Substitutions in a nanobody against 5-formyltetrahydrofolate cyclo-ligase

The target is 5-formyltetrahydrofolate cyclo-ligase from Monoglobus pectinilyticus: MNKQEQRRTLRKIRDEIPQELRTLKSSDITEKFLKSDKYISAETVMLYISFGSEPDTFDILDRVISDGKKLAVPLCDSVKCEITAFGADSLSQLKSGSYGILEPDSELIESGVLKPVQSSEIDLVVVPGLGFDKYGYRIGYGKGYYDRFLNGFAGDTIGLCFKECLLDKIYRDEFDIKVDTVITDSDIMCG

The starting nanobody, numbered sequentially like the target, is: QVQLQESGGGLVQAGGSLRLSCAASGTISSNDSMGWYRQAPGKERELVASIVNGIITNYADSVKGRFTISRDNAKNTVYLQMNSLKPEDTAVYYCAVIVGPGSLGVGVTRYWGQGTQVTVSS

Folding the sequences together gives this model.
Amino acid sequence: MNKQEQRRTLRKIRDEIPQELRTLKSSDITEKFLKSDKYISAETVMLYISFGSEPDTFDILDRVISDGKKLAVPLCDSVKCEITAFGADSLSQLKSGSYGILEPDSELIESGVLKPVQSSEIDLVVVPGLGFDKYGYRIGYGKGYYDRFLNGFAGDTIGLCFKECLLDKIYRDEFDIKVDTVITDSDIMCG
Amino acid sequence: QVQLQESGGGLVQAGGSLRLSCAASGTISSNDSMGWYRQAPGKERELVASIVNGIITNYADSVKGRFTISRDNAKNTVYLQMNSLKPEDTAVYYCAVIVGPGSLGVGVTRYWGQGTQVTVSS
Repeated sequence: MNKQEQRRTLRKIRDEIPQELRTLKSSDITEKFLKSDKYISAETVMLYISFGSEPDTFDILDRVISDGKKLAVPLCDSVKCEITAFGADSLSQLKSGSYGILEPDSELIESGVLKPVQSSEIDLVVVPGLGFDKYGYRIGYGKGYYDRFLNGFAGDTIGLCFKECLLDKIYRDEFDIKVDTVITDSDIMCG
Repeated sequence: QVQLQESGGGLVQAGGSLRLSCAASGTISSNDSMGWYRQAPGKERELVASIVNGIITNYADSVKGRFTISRDNAKNTVYLQMNSLKPEDTAVYYCAVIVGPGSLGVGVTRYWGQGTQVTVSS
């Protein structure tokens, strides 16, 4: 099975989990994440803003802020397939972009209210994906955004996925970057 | 495969109110984007309002303060409460859902409803 076929299969599996059950599974993931040593010790956390059937990150986003940590969120450049991290102080600073994806509000970026965060300032990156294996490799969305962002990154990385999207072994390219820890609704796995 | 069923359009006097509904069937997440677009005769289809997770909303400047979008995630239904209607709000209103594999905007698909006519008479 090639990566394109794995993406289709994992997307179907994730989408077919009933919404109510995904909510419960996301709550379990959130509990495990918030109790993890990597989260507790991090001062600056970069966290994706969940879309579609991804593990929900809205409770984690709120908790990073209420724990007094610095929150960074991604802004994607679809032309360059690159990510810039921006600081955010509340969910009210997010706005839906042209693809329906939540991102830092462009007016607040232009005014200087939201500032870019250098990757060297980030202690922990929470990495999205369609699926992971127990070694920390992932099937992403196909454009290499996080492989590119994480190249040379020295901080901690955590992938979140539902147990159903945990594979025995993922087909890997030589440039794929693994995460340090995978958290599912059932388990925590350190590669 | 998402199917959208709009309702609630009609004829109303200027200053009046209408409430549009759109029920979605198929595979939809609470974190997918749902929203309303409109197309007046001879004009391009434009965003009116969108909502993600029942919480994060976006409105066109022309409707801020007059229109309110809301969403019932359990029913996968999005609503548009339109108050203080003006003749320039006359258009076909389309429900839309944007689905995709994740937060990076790769591989997104937009689904459209059939549209419902809103006519505001002066």

All structures here are modeled, so every effect on binding is a prediction rather than a measurement.

The first design makes the substitution L104G in the binder's CDR3 and scores below the starting sequence, which remains the current lead. Leucine nestles against target C76, Y141, Y145 and Y146, whereas glycine only grazes Y141 and Y145. Removing the side chain probably leaves this aromatic pocket underfilled.

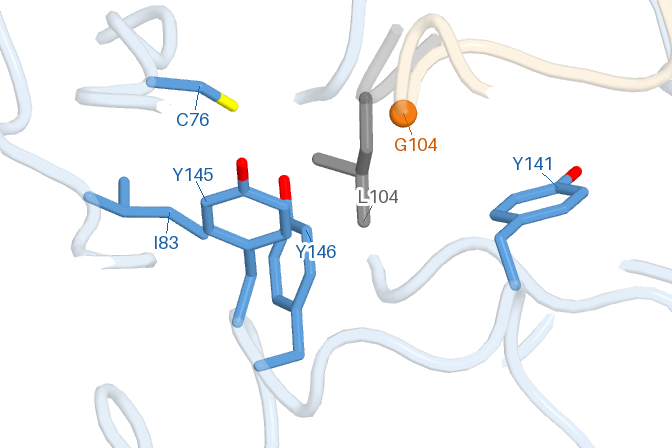
L104G beside target C76, Y141, Y145 and Y146, with the old side chain in gray, the new in orange and target residues in blue. The close-ups each come from a single predicted structure, whose polar contacts are dashed; only those that persist from model to model count as bonds in the text.

Pairing N31D with S33R in CDR1 has a strongly negative predicted effect. Binder N31 hydrogen-bonds to target S50 and D56, and binder S33 lies against target G100. The variant cannot be placed reliably. Aspartate might repel target D56, or arginine might lack room.

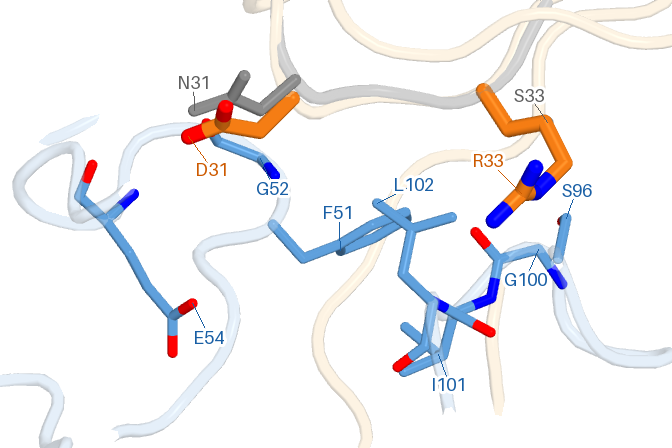
N31D and S33R laid onto the earlier design's pose, near target F51, G52, E54 and G100.

With I98Y in CDR3, the design is a better predicted binder and becomes the current lead. Isoleucine contacts target Y99, while tyrosine also reaches target G100, and that broader coverage may explain the gain. CDR1 adjusts too, losing contacts with target D15, Q19 and D56 as binder D32 gains a hydrogen bond to the target G52 backbone.

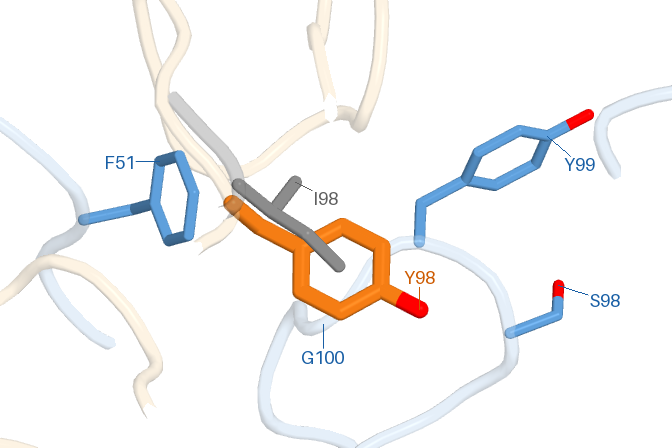
I98Y with target F51, S98, Y99 and G100.

I28K in CDR1 is predicted to be harmless, but brings no gain and is not kept. Isoleucine only brushes target Q19. Lysine hydrogen-bonds to target R22 through its backbone, an interaction that makes no direct use of its charge.

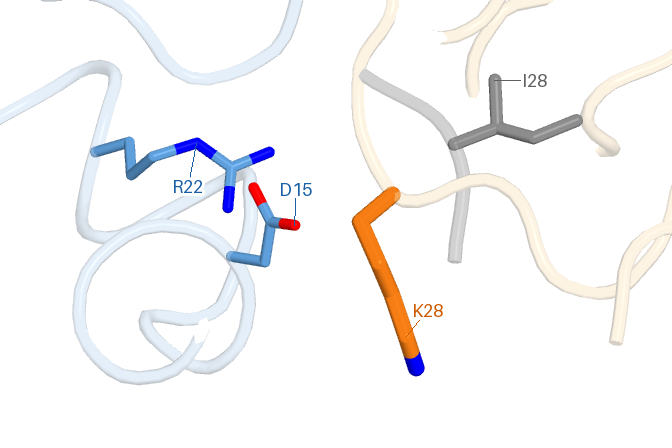
I28K near target D15 and R22.

A design combining I28L in CDR1 with G100N in CDR3 scores far below the current lead. Binder I28 is peripheral, while binder G100 lightly touches target R11, F51 and G52. No dependable pose emerges for the variant. Glycine's small size or backbone flexibility may matter here, although the substitutions are not tested separately.

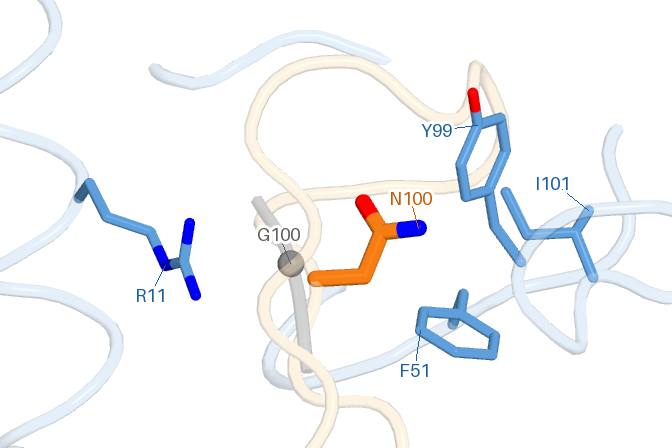
G100N among target R11, F51, Y99 and I101.

S50A in CDR2 together with G100V is predicted to be very harmful. Binder S50 has only slight contact with target S96, and the new contacts are unknown because the pose is uncertain. The substitutions differ from the previous pair, yet both pairs remove binder G100, which strengthens the suspicion that this glycine matters.

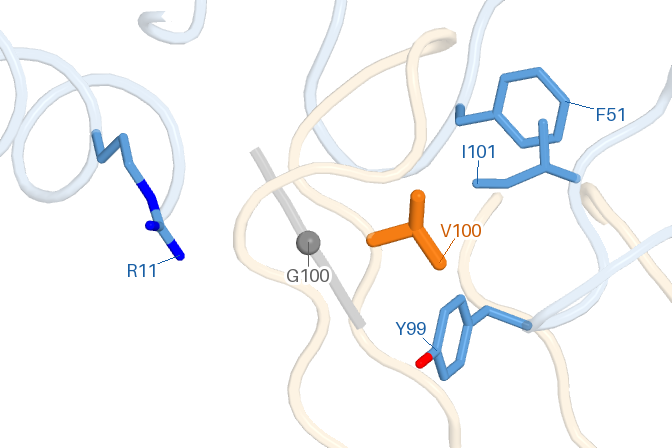
G100V among target R11, F51, Y99 and I101.

Combining N53S in CDR2 with the reversion Y98I gives a poorer predicted binder. Serine keeps asparagine's contact with target F58, but isoleucine gives up target G100 and retains only Y99. This agrees with the earlier isolated comparison at binder position 98, though N53S may also contribute.

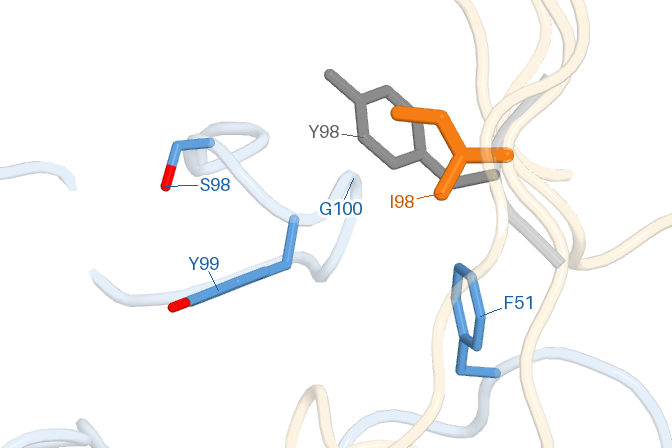
Y98I with target F51, S98, Y99 and G100.

The D32K design greatly underperforms the current lead in silico. Aspartate hydrogen-bonds to the target G52 backbone, whereas lysine merely skims target Q19, G52 and D56. Binder S29 and S30 lose hydrogen bonds too. Since I28K loses the D32 bond harmlessly, wider disruption of CDR1 by the long, positive side chain seems the likelier cause.

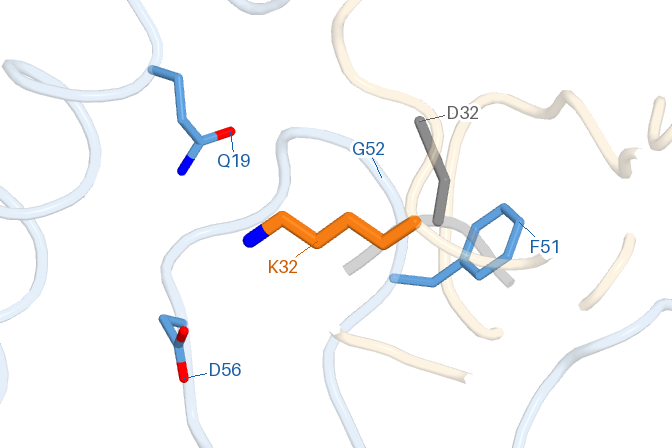
D32K near target Q19, F51, G52 and D56.

For N31S in CDR1 with N58M in CDR2, the predicted effect is strongly negative. Serine stays against target F51 and G52 but loses contact with F58 and the hydrogen bond to S50. Methionine still meets target K95 but lacks asparagine's hydrogen bond to the target S96 backbone. Losing either amide could account for the drop.

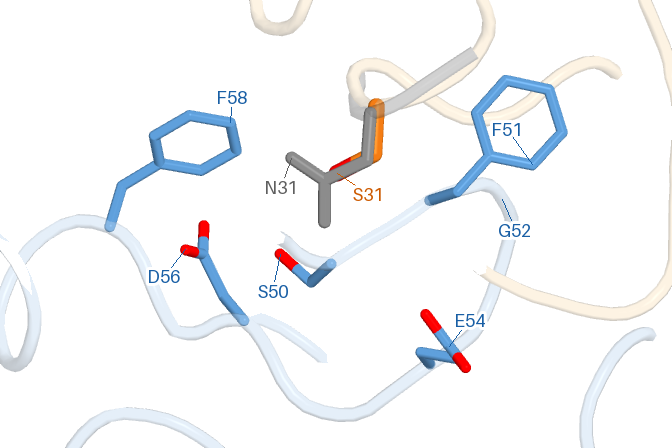
N31S with target S50, F51, G52, D56 and F58.

D32G with S103M in CDR3 is predicted to be harmful. Glycine loses the bond to target G52. Methionine keeps a backbone hydrogen bond to target E54 and adds packing against target Y48, P74 and P128, but sacrifices serine's hydroxyl bond to E54. The extra packing apparently cannot offset what the pair removes.

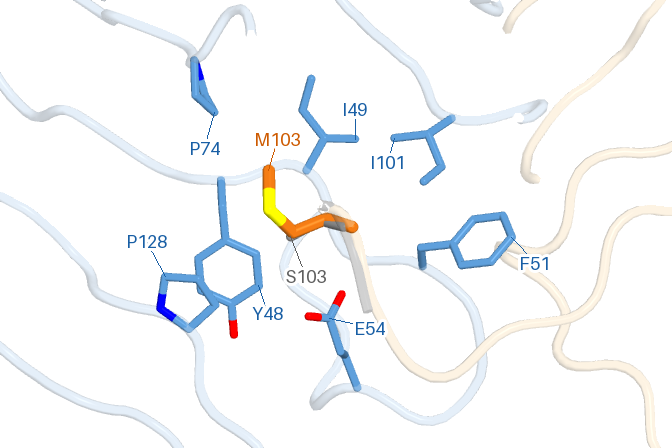
S103M among target Y48, E54, P74 and P128.

V106I in CDR3 scores about level with the current lead and is not carried forward. Valine rests on target Y141 and K143, and isoleucine extends to Y145 as well. There appears to be room for the extra carbon, but little reward.

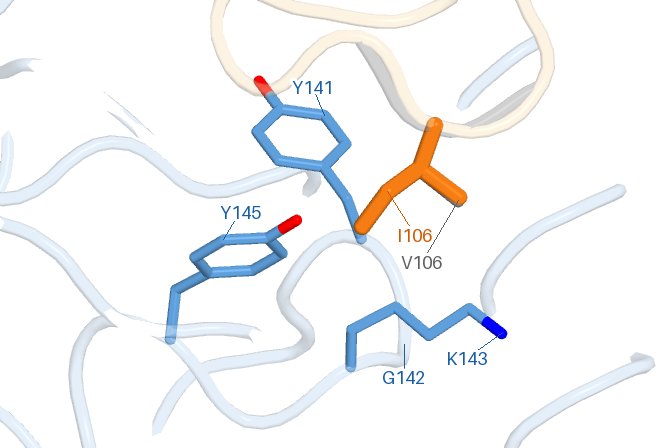
V106I against target Y141, K143 and Y145.

With Y98N and G100N together, the design is a much poorer predicted binder. It has no trustworthy pose, so contacts cannot explain the result. Shortening binder Y98 could cost its packing on target Y99 and G100, but the outcome also matches the other designs that replace binder G100.

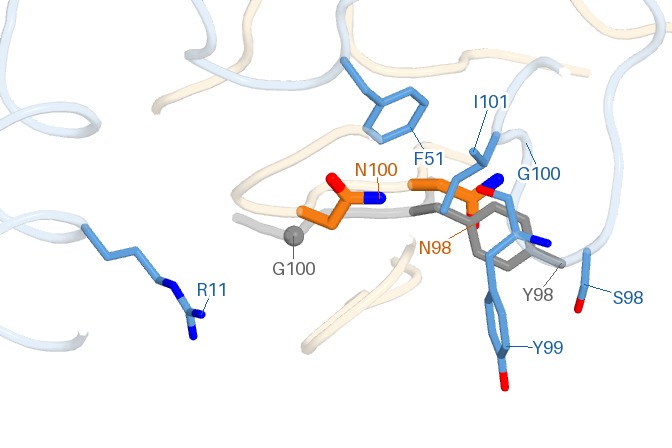
Y98N and G100N near target R11, F51, Y99 and G100.

The design carrying S29F and S30N in CDR1 outperforms the current lead in silico and replaces it. Binder S29 hydrogen-bonds to target Q19 and G52, whereas phenylalanine spreads across target D15, R22, G52 and S53. Binder position 30 trades a backbone hydrogen bond to target Q19 for packing against it, and binder N31 regains its bond to target D56. The ring's coverage plausibly helps, since even charged residues offer carbon surfaces, but the credit belongs to the pair.

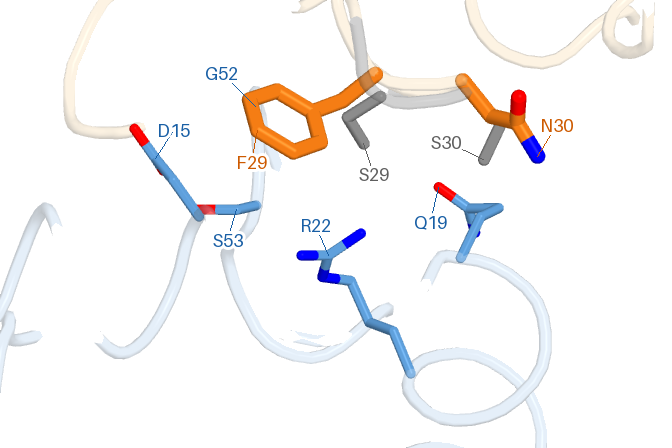
S29F and S30N with target D15, Q19, R22, G52 and S53.

I56W in CDR2 plus P101S in CDR3 scores below the current lead. Tryptophan keeps target L91 and L102 but loses F58. Serine preserves proline's contacts with target R11, R14 and Y141 and adds a hydrogen bond to R11. Binder V52 and L104 each lose some packing, suggesting that added bulk or lost proline rigidity unsettles the fit.

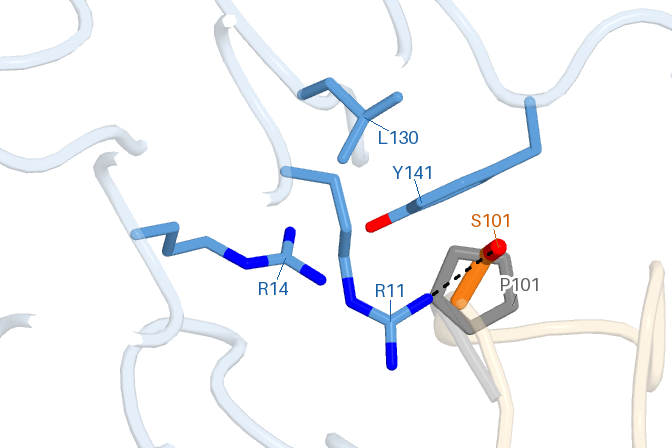
P101S near target R11, R14, L130 and Y141.

The predicted effect of Y98Q is neutral, and the current lead keeps tyrosine. Glutamine likewise contacts target Y99 and G100. Reaching both, which isoleucine does not, may therefore matter more than having an aromatic ring.

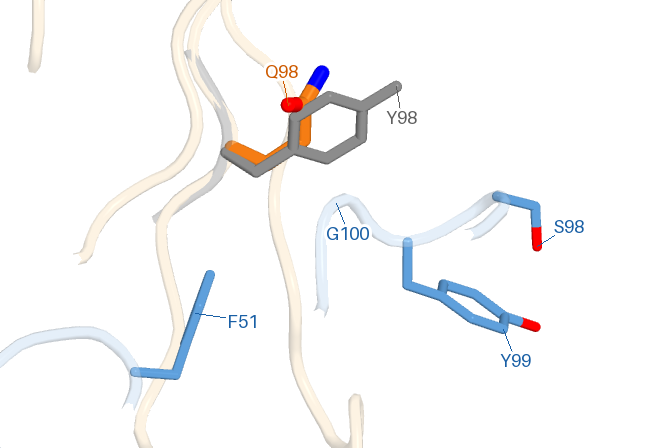
Y98Q with target F51, S98, Y99 and G100.

I55R in CDR2 with L104V is predicted to be helpful, and both enter the current lead. Binder I55 has no consistent partner, but arginine lies along target F58 and forms salt bridges with D59 and D62. Valine, unlike glycine, maintains leucine's contacts with target Y141, Y145 and Y146, and also touches C76. Charge pairing is a plausible source of the gain, though neither substitution is isolated.

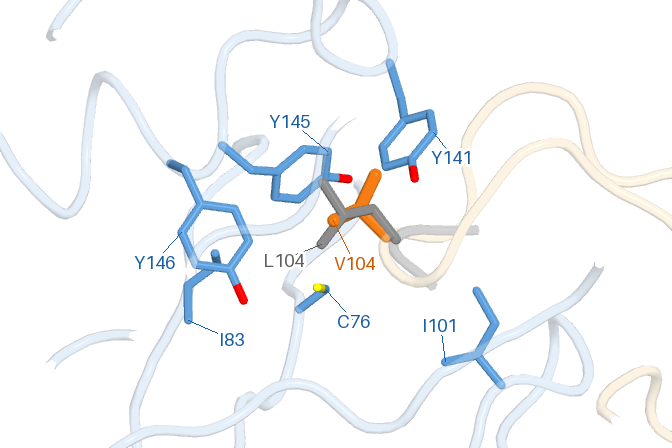
L104V beside target C76, Y141, Y145 and Y146.

Adding G105R and V108I in CDR3 gives a design that scores above the current lead and takes its place. Glycine hardly engages target Y99 and I101. Arginine forms a salt bridge with target E103, lies against C76, S78 and Y99, and hydrogen-bonds to the C76 backbone, while its own backbone bonds to target Y145. Isoleucine keeps valine's contact with target Y99 and adds F51. Either substitution, or both, may drive the improvement.

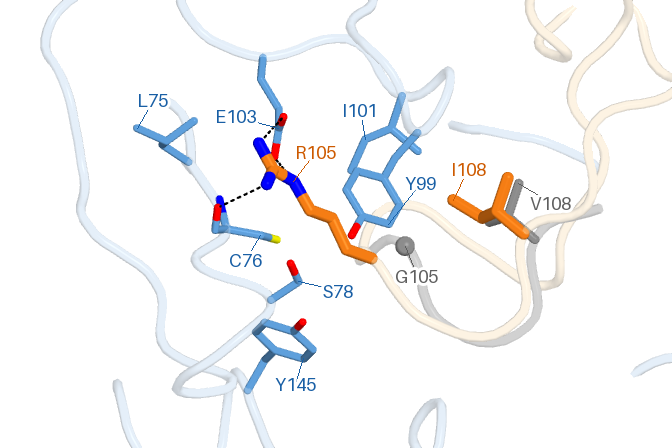
G105R and V108I with target C76, S78, Y99, E103 and Y145.

This is the best design overall and a far better predicted binder than the start. It carries S29F, S30N, I55R, I98Y, L104V, G105R and V108I: QVQLQESGGGLVQAGGSLRLSCAASGTIFNNDSMGWYRQAPGKERELVASIVNGRITNYADSVKGRFTISRDNAKNTVYLQMNSLKPEDTAVYYCAVYVGPGSVRVGITRYWGQGTQVTVSS

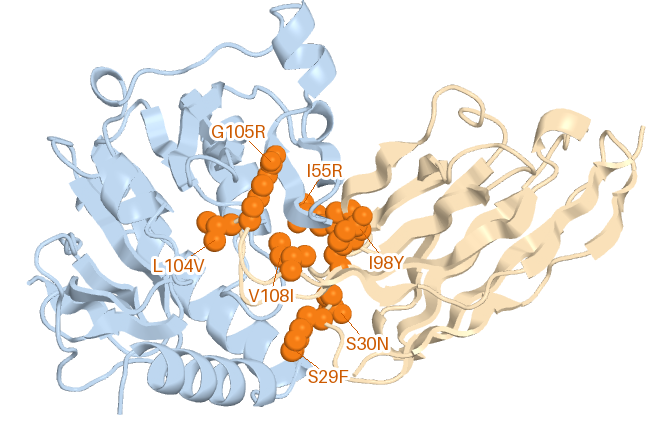
The whole final complex, with the target in pale blue, the binder in pale orange and side chains that differ from the start as orange spheres.

Against this target, the predictions favor a CDR3 that covers the aromatic surfaces. That means hydrophobic side chains at binder 104 and 106 for the region around target Y141 and Y145, another at binder 108 for target F51 and Y99, and tyrosine or glutamine at binder 98 to span target Y99 and G100. Paired substitutions also support arginines at binder 55 and 105, facing target D59, D62 and E103, and phenylalanine at binder 29 alongside asparagine at 30.

The predictions also favor keeping the binder's hydrogen-bonding N31, D32, N58 and S103, its small S33 and its G100, although most of that evidence comes from pairs. They disfavor stripping the side chain from binder 104, placing lysine at 32, and combining I56W with P101S. Added contacts appear most useful when the existing fit of the loops survives.